The target is a PEP-CTERM sorting domain-containing protein from Roseateles.

Target sequence: MKFKTLSSLSSLFMLGWLAVLGPANASPITYEFSGVVASDTAERGWQQFTGSFSFDSVALDAIADPSTAAYAHAGAPWGMSVSFDGGPALLLDSSFNMLVSNDLQGADQWGALAQNGSGSEVFSLSLIDVSASVFDSDALPLGGLTLGNFSFNSFRYESADAELQGQLGSLYCVAGCEAQPPVPVPEPGSLALVAAGLVAMLLRRQGSGR

Starting minibinder: MPRLVSREDYKQARRELDEVYDKYLDGEYDSAEEARKAMQELIKEAKEKVSDEVYAAFFEAYKDVMFALLRQ

The predicted pose of the binder on its target:
């Protein structure tokens, strides 16, 4: 049986205690992200998004599978907020779940799924490495996530009047991560956008690359 | 640069994994663990028989269906 860093004390006893206490006892980890819409089948008209999510650094694994862990969160201070094209924030904080797979059928995945209170809006993220070279375990990746280490990256958003799919262009930790530099270059003032990893990566092919 | 999971590949993978979930709701699996194992076999088959693109689509769809299982 394997124990993770936090869960190296992950006896059933520790699990029981944390489940009783709820999320307020942990340091939140917060990420900010941005990306672009590649498919918009309901013609909602959105082209770009920015957002953030927060999760509990000591959340308990809900699955007894050694290659997959799931971390569930309900309500504040956890969850996701997303804005499309600079519009009003969509608050997806009623349910925020993460899944970490390590070498499951030969691949690693970090994924997240956020919902509003009625479940009528769902936003999900997936980072997948088909060579299983990103994770050493299914523990929460407290050292941070780097988009370039994954072979696939995808978001989906669904609601009654939207069906969107596309990619993250940036993802970075802004609070709570250990040992990870939190600030991508020139983010302030340009979080609205552009920035971002996808655009910057595309532009570096023009001879002015960085 | 990470590649995008194809929308059509995801929807196809999702239909297959949703069938396992529906069987679970109908009581055809003894536990959520058995349903998860059945889904993982579909991922394995996609890896062995098709392509990295289809395999990644199954892996993404697995994440989304797993959250439905966890709510049960």
């Amino acid at each position: 049986m394997k124990f993770k860093t936090l869960s190296s004390l992950s006896s059933l006893f520790m699990l029981g205690w944390l489940a009783v206490l709820g999320p307020a006892n942990a340091s939140p980890i917060t990420y900010e992200f941005s990306g672009v819409v590649a498919s918009d089948t309901a013609e909602r008209g959105w082209q770009q998004f920015t957002g953030s999510f927060s999760f509990d650094s000591v959340a308990l694994d809900a699955i007894a599978d050694p290659s997959t862990a799931a971390y569930a969160h309900a309500g504040a201070p956890w969850g996701m907020s997303v804005s499309f094209d600079g519009g009003p924030a969509l608050l997806l904080d009623s349910s925020f779940n993460m899944l970490v797979s390590n070498d499951l059928q030969g691949a690693d995945q970090w994924g997240a799924l956020a919902q509003n209170g009625s479940g009528s809006e769902v936003f999900s993220l997936s980072l997948i490495d088909v060579s299983a070279s990103v994770f050493d375990s299914d523990a929460l990746p407290l050292g941070g996530l780097t988009l370039g280490n994954f072979s696939f990256n995808s978001f989906r958003y669904e609601s009654a009047d939207a069906e969107l799919q596309g990619q993250l262009g940036s993802l970075y930790c802004v609070a709570g991560c250990e040992a990870q530099p939190p600030v991508p270059v020139p983010e302030p003032g340009s979080l609205a956008l552009v920035a971002a990893g996808l655009v910057a990566m595309l532009l570096r092919r023009q001879g002015s690359g960085r | 640069m990470p590649r995008l999971v194809s929308r059509e590949d995801y929807k196809q993978a999702r239909r297959e994994l949703d069938e396992v979930y529906d069987k679970y709701l109908d009581g055809e699996y003894d536990s959520a663990e058995e349903a998860r194992k059945a889904m993982q076999e579909l991922i394995k088959e996609a890896k062995e028989k098709v392509s990295d693109e289809v395999y990644a689509a199954f892996f993404e769809a697995y994440k989304d269906v797993m959250f439905a299982l966890l709510r049960q």

All structures and outcomes here come from computation, and none has been measured in an experiment.

Step 1. Weaker or stronger: the binder with phenylalanine in place of Pro2 and histidine in place of Lys11?

Result: Neither, by prediction. In the binder's opening loop, Phe2 rests against target Asn153 and Gln167 but loses proline's contacts with Phe150 and Phe152. In the first helix, His11 replaces a salt bridge to target Glu163 with a hydrogen bond and packing. The parent, meaning the best design so far, remains the starting sequence.

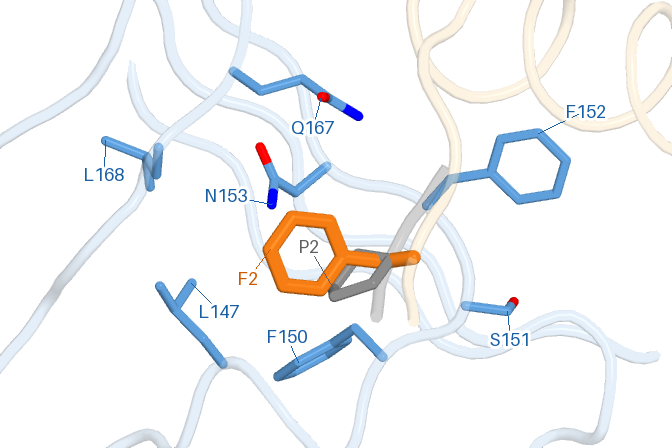
Phenylalanine in place of binder Pro2 near target Phe152, Asn153 and Gln167, with the old side chain gray, the new one orange and target residues blue. The close-ups each come from a single predicted structure, whose polar contacts are dashed; a bond that most other predictions lack is treated as absent in the text.

Step 2. Should serine in place of Lys44 and tryptophan in place of Phe67 go into the binder's affinity maturation?

Result: Optional; predicted binding is about the same. In the second helix, Ser44 hardly reaches target Gln105, which lysine lay against. In the third, Trp67 picks up target Ala70, Tyr71 and Ala72 but lets go of Leu99. Gains and losses may cancel, and neither swap is kept.

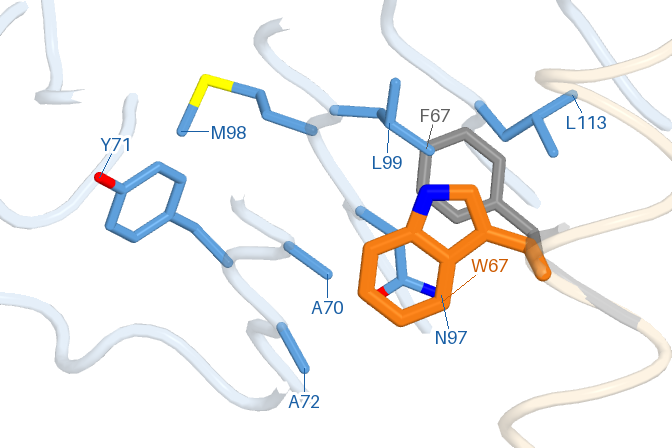
Tryptophan in place of binder Phe67, with target Ala70, Tyr71, Ala72 and Leu99.

Step 3. Should we expect tyrosine in place of binder Pro2 to boost binding?

Result: No, expect no real change. Tyr2 leaves proline's target partners, Phe150, Phe152 and Asn153, for Gly148, while its backbone still hydrogen-bonds to Gln167. Proline's particular packing seems dispensable, and the parent stays.

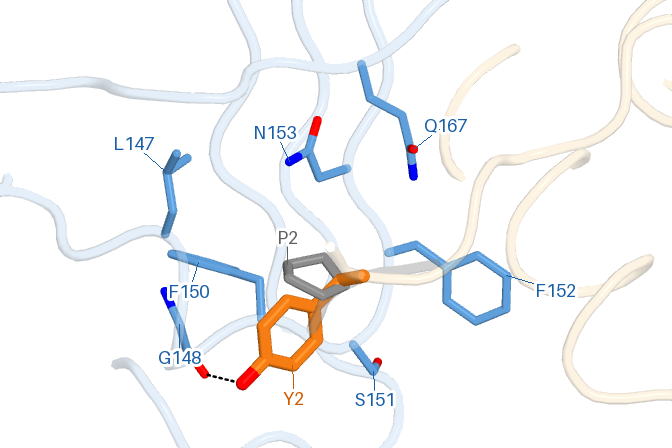
Tyrosine in place of binder Pro2, near target Gly148, Phe150 and Gln167.

Step 4. What's the verdict on leucine in place of binder Phe67?

Result: Favourable: predicted binding improves. Leu67 keeps the ring's contacts with target Asn97, Met98, Leu99 and Leu113, adds Ala112, and makes a backbone hydrogen bond to Asn97. Nearby, binder Lys63 gains packing against target Leu99 and Gln109, and binder Asp64 bonds to target Ser124. A smaller hydrophobic side chain may let the third helix settle more snugly onto the target's strands. This design becomes the parent.

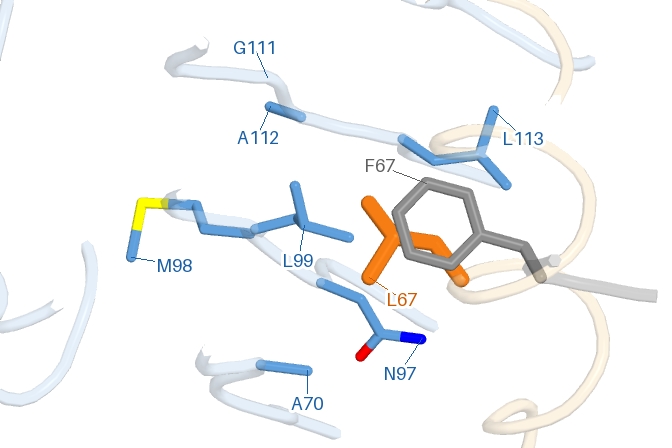
Leucine in place of binder Phe67, among target Asn97, Met98, Leu99, Ala112 and Leu113.

Step 5. Do serine in place of Arg7 and histidine in place of Tyr24 make the binder less effective?

Result: No; it is modelled as about equally effective. Ser7 gives up the salt bridge to target Glu163 but hydrogen-bonds to Arg156 and Gln165, plausibly an even trade. Binder position 24, also in the first helix, has no lasting contact with the target before or after. Both swaps are left behind.

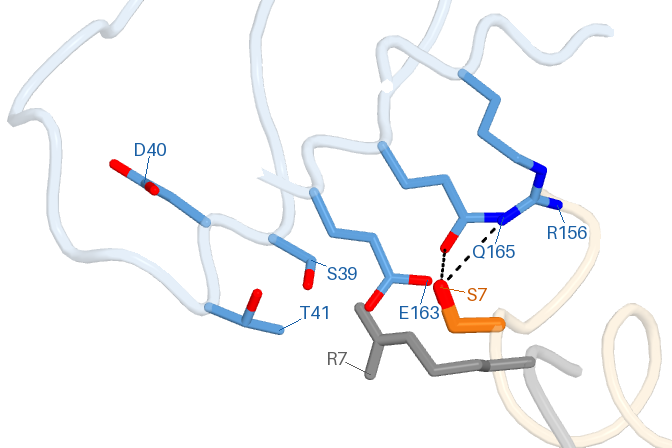
Serine in place of binder Arg7, near target Arg156, Glu163 and Gln165.

Step 6. Is the binder weaker or stronger with methionine in place of Leu4 and glutamate in place of Ala68?

Result: Stronger, by prediction. In the opening loop, Leu4 touches target Ser154 and Gln167, whereas the longer, more flexible Met4 lies across Ala38, Gln165, Gly166 and Gln167. In the third helix, Glu68 leans on target Leu113, which alanine only grazes. Binder Val5 and Arg7 also gain backbone hydrogen bonds to the target. The loop may be better seated, but neither swap can be credited alone. Both join the parent.

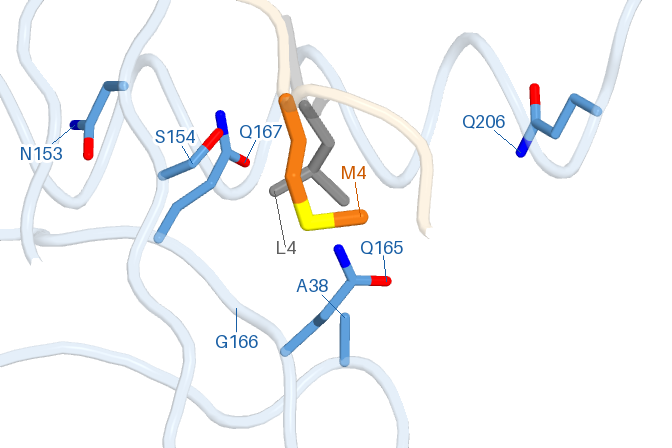
Methionine in place of binder Leu4, with target Ala38, Gln165, Gly166 and Gln167.

Step 7. Do lysine in place of Met4, valine in place of Glu60 and phenylalanine in place of Arg71 belong in the binder's affinity maturation?

Result: They are optional; computed binding hardly moves. Lys4 retains only target Gln167. Val60, midway along the third helix, stays on target Ser126 without the salt bridge to Arg156. At that helix's end, Phe71 loses arginine's hold on target Ser95, Gln115 and Gly117. The contacts don't explain why these losses cost so little. The parent is unchanged.

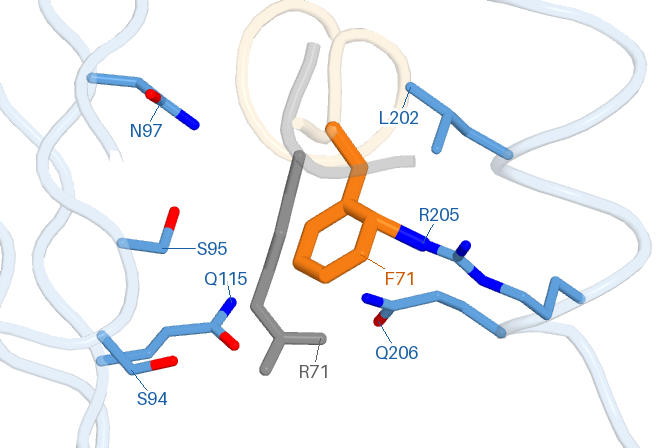
Phenylalanine in place of binder Arg71, near target Ser95, Asn97 and Gln115.

Step 8. Can we expect a boost from arginine in place of binder Lys63 and asparagine in place of Arg71?

Result: No, expect a decline. Lys63 lies along target Leu99, Gln109 and Gly111 and hydrogen-bonds to Ser124, Ser126 and the Leu125 backbone. Arg63 loses the Ser126 bond and brings its positive charge close to target Arg156. Asn71 still finds hydrogen-bond partners, but the binder shifts on the target. Repulsion is a plausible cause, though the two swaps aren't separated. Neither is kept.

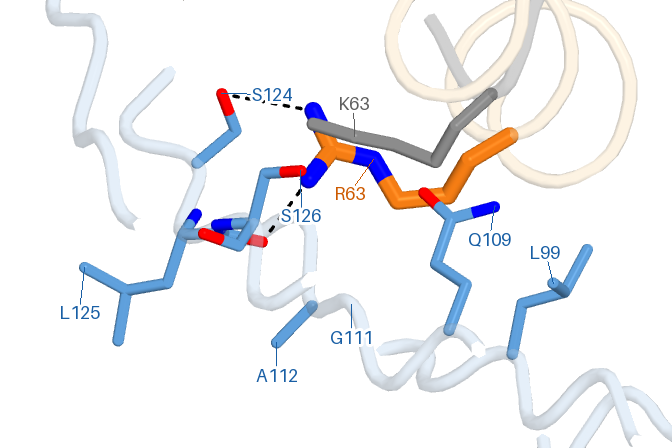
Arginine in place of binder Lys63, with target Leu99, Ser124, Leu125 and Ser126.

Step 9. What's the verdict on lysine in place of binder Arg3?

Result: Neutral, with predicted binding essentially unchanged. Either residue rests on target Phe152 and uses its backbone to hydrogen-bond with Ser151, Asn153 and Gln167. Bonds made by the main chain can survive a change of side chain, which probably explains the tolerance. Arg3 stays.

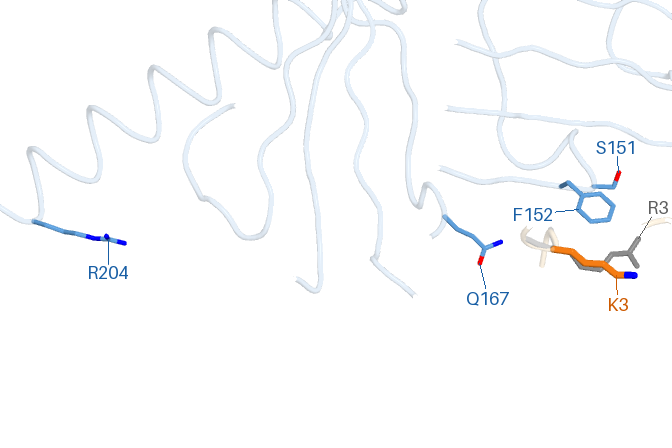
Lysine in place of binder Arg3, beside target Ser151, Phe152 and Gln167.

Step 10. Does histidine in place of Tyr55 render the binder less effective?

Result: No; it is predicted to bind about as well. Early in the third helix, Tyr55 covers target Ala107 and Val130 and hydrogen-bonds to the backbone of Gln105 and Ala107. The smaller histidine keeps only the Gln105 bond, and no new contact accounts for the even outcome. The parent stands.

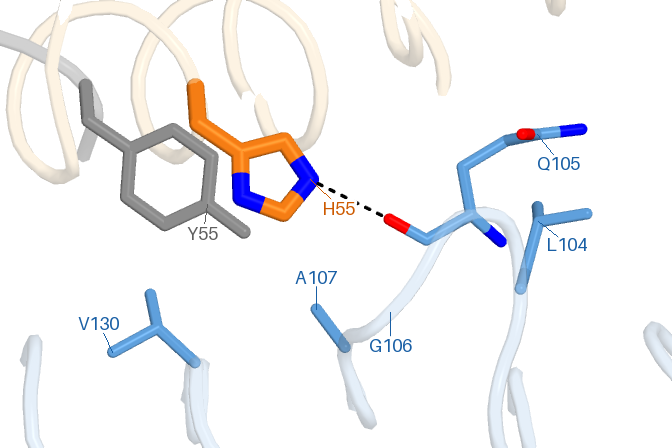
Histidine in place of binder Tyr55, near target Gln105, Ala107 and Val130.

Step 11. Weaker or stronger: the binder with glutamine in place of Glu60?

Result: Neither, according to the prediction. Glutamine has much the same shape without the charge, so it stays against target Ser126 while the salt bridge to Arg156 disappears. As with valine here, that bridge appears to be worth little on balance. Glu60 is retained.

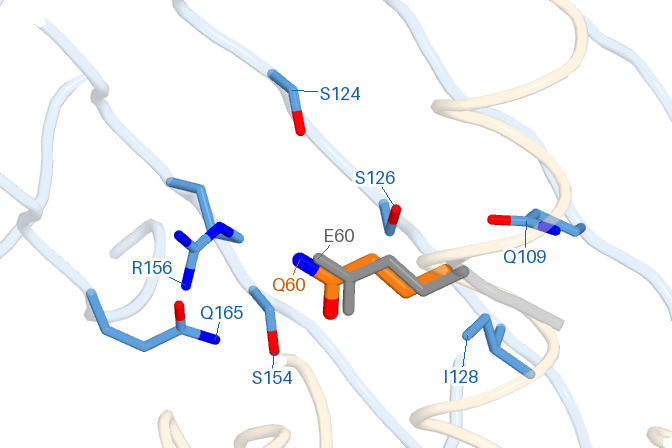
Glutamine in place of binder Glu60, with target Ser126, Ser154 and Arg156.

Step 12. Should valine in place of binder Ser6 go into affinity maturation?

Result: Optional; modelled binding seems unaffected. Both residues only brush target Gln165 from the opening loop, so the added hydrophobic surface probably has little to bury itself against. The swap is not carried forward.

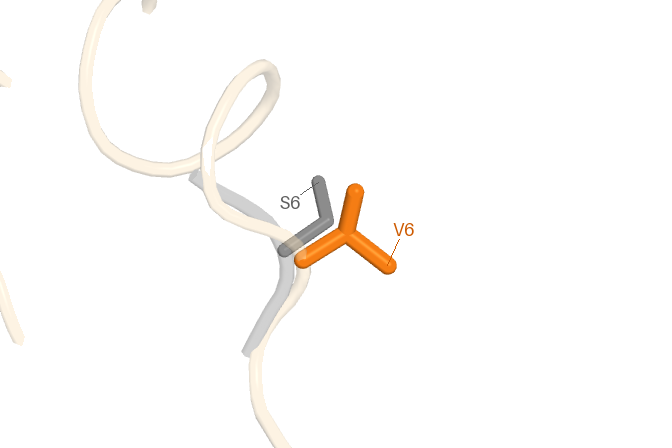
Valine in place of binder Ser6, with no target residue near enough to show.

Step 13. Should we expect histidine in place of binder Glu60 and tryptophan in place of Lys63 to boost binding?

Result: No, a decline is predicted. His60 exchanges the salt bridge for wider packing and hydrogen bonds to target Ser124 and Ser154. Trp63 spreads over target Thr68, Leu99, Ser101, Leu104 and Gln109, abandoning lysine's bonds to Ser124, Leu125 and Ser126. Binder Val5 and Arg7 lose backbone bonds too. The extra bulk may disturb more than it adds, and the parent stays.

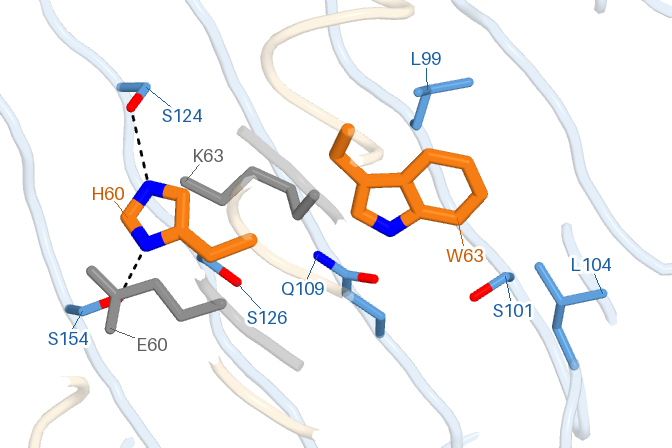
Tryptophan in place of binder Lys63 and histidine in place of Glu60, among target Leu99, Gln109, Ser124, Ser126 and Ser154.

Step 14. What's the verdict on valine in place of binder Glu53 and phenylalanine in place of Asp64?

Result: Unfavourable, with weaker predicted binding. Near the start of the third helix, Val53 preserves the contact with target Phe152. Phe64 meets target Leu113 but cannot supply aspartate's hydrogen bond to Ser124 or salt bridge to Arg156. Neighbouring binder Lys63 also loses its bond to target Leu125. Damage to this polar cluster is a likely explanation, though Val53 may contribute. Both swaps are dropped.

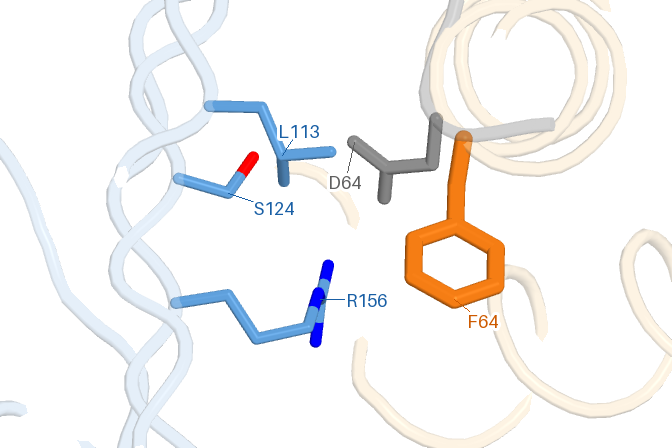
Phenylalanine in place of binder Asp64, beside target Leu113, Ser124 and Arg156.

Step 15. Do lysine in place of Glu53 and proline in place of Glu60 make the binder less effective?

Result: Yes, it is predicted to be less effective. It also docks differently: Lys53 leaves target Phe152 and just skims Leu113 and Gln115, while Pro60 touches target Arg156 with no salt bridge and no Ser126 contact. Proline lacks the backbone hydrogen that a helix relies on and may distort this one, although the charge reversal could also matter. The parent is kept.

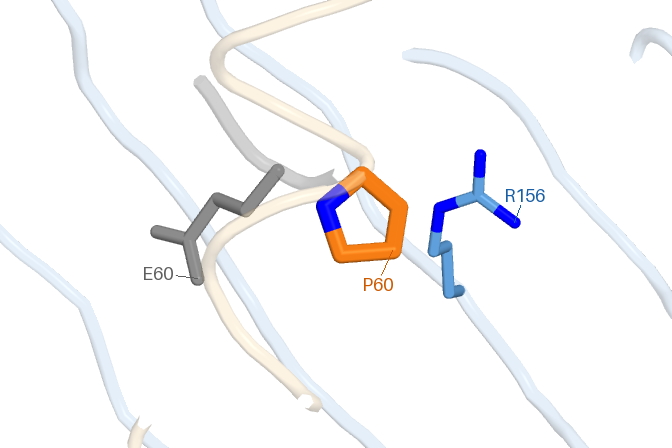
Proline in place of binder Glu60 near target Arg156, with the old binder laid onto the new pose.

Step 16. Weaker or stronger: the binder with glutamine in place of Lys63 and histidine in place of Arg71?

Result: Neither, as computed. Gln63 loses the bond to target Ser124 but keeps those to Ser126 and the Leu125 backbone, and adds one to Gln109. His71 holds target Ser95 and Gln115, much as arginine does. This suggests that hydrogen bonding matters more than positive charge at binder position 63. Neither swap is adopted.

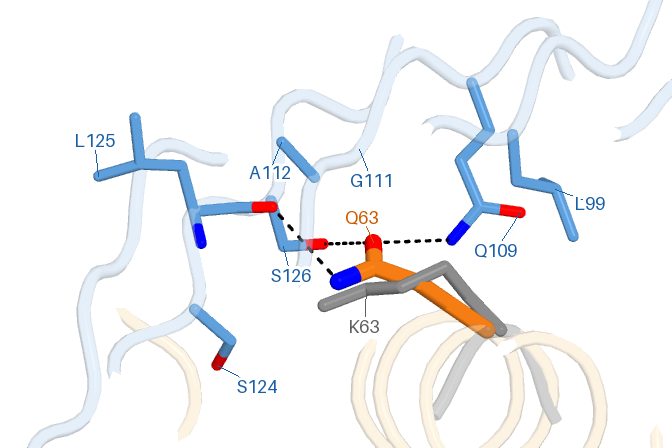
Glutamine in place of binder Lys63, with target Gln109, Ser124, Leu125 and Ser126.

Step 17. Is threonine in place of binder Arg7 worth taking into affinity maturation?

Result: It is optional; predicted binding is about level. Thr7 stays against target Gln165 and trades the Glu163 salt bridge for hydrogen bonds to Ser39 and Gln165. As with serine, short polar contacts seem able to stand in for the charge pair. Arg7 remains.

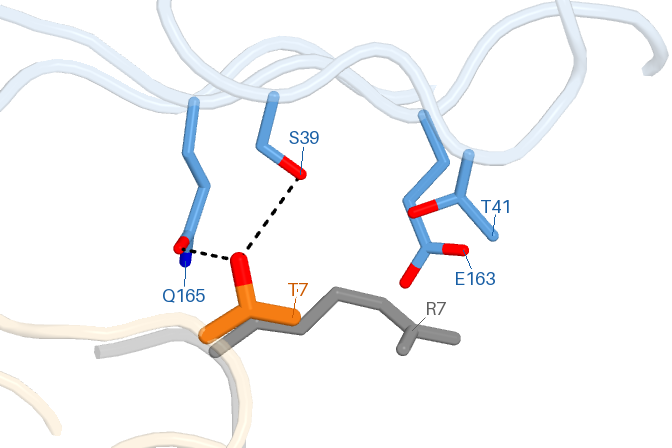
Threonine in place of binder Arg7, near target Ser39, Glu163 and Gln165.

Step 18. Should we expect a boost from glycine in place of binder Pro2, phenylalanine in place of Tyr55 and alanine in place of Arg71?

Result: Yes, a boost is predicted. Gly2 sheds proline's packing but keeps the backbone bond to target Gln167. Phe55 still covers target Ala107 and Val130 without tyrosine's hydrogen bonds, and Ala71 all but withdraws from the target. Elsewhere, binder Lys47 gains a bond to the target's Gly106 backbone, and binder Asp64 meets target Leu113. With more lost than gained, the contacts don't readily explain the improvement, and no single swap can claim it. All three are kept.

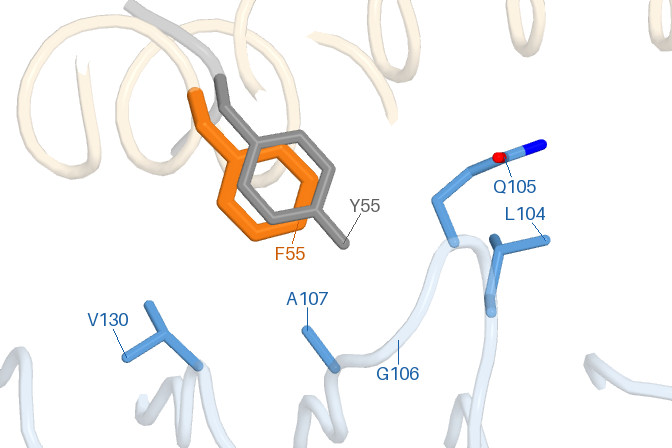
Phenylalanine in place of binder Tyr55, with target Gln105, Gly106, Ala107 and Val130.

The best design overall carries Gly2, Met4, Phe55, Leu67, Glu68 and Ala71. It is predicted to bind far better than the starting design, and its interface is modelled with confidence.

Final sequence: MGRMVSREDYKQARRELDEVYDKYLDGEYDSAEEARKAMQELIKEAKEKVSDEVFAAFFEAYKDVMLELLAQ

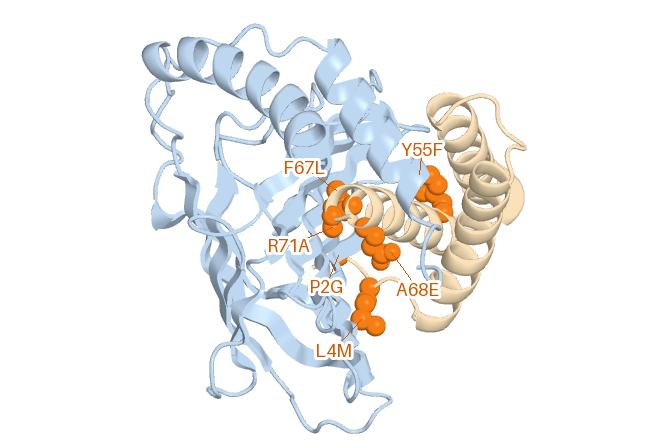
The whole final complex, with the target pale blue, the binder pale orange and side chains that differ from the start as orange spheres.

So what does this target want from a binder? The predictions favour a helix lying on its strands, with hydrophobic side chains that fit closely. Binder Phe55 and Phe59 cover the patch around target Ala107, while binder Met66, Leu67 and Leu70 cover the area around target Asn97 and Leu99. The clearest preference is at binder position 67, where leucine alone improves on phenylalanine.

The binder's opening loop supplies a second grip, through backbone hydrogen bonds from positions 2 to 5. Its side chains are fairly forgiving, as is position 7, where short polar residues can serve. Met4 with Glu68 is favoured as a pair, and Gly2, Phe55 and Ala71 as a trio.

Between the helix's hydrophobic patches, the predictions favour polar residues facing target Ser124 and Ser126: lysine or perhaps glutamine at binder position 63, and aspartate at 64. The charge at binder position 60 appears optional. The swaps to avoid, with the caveat that each appears only alongside another, are arginine or tryptophan at 63, phenylalanine at 64, and proline within the helix at 60.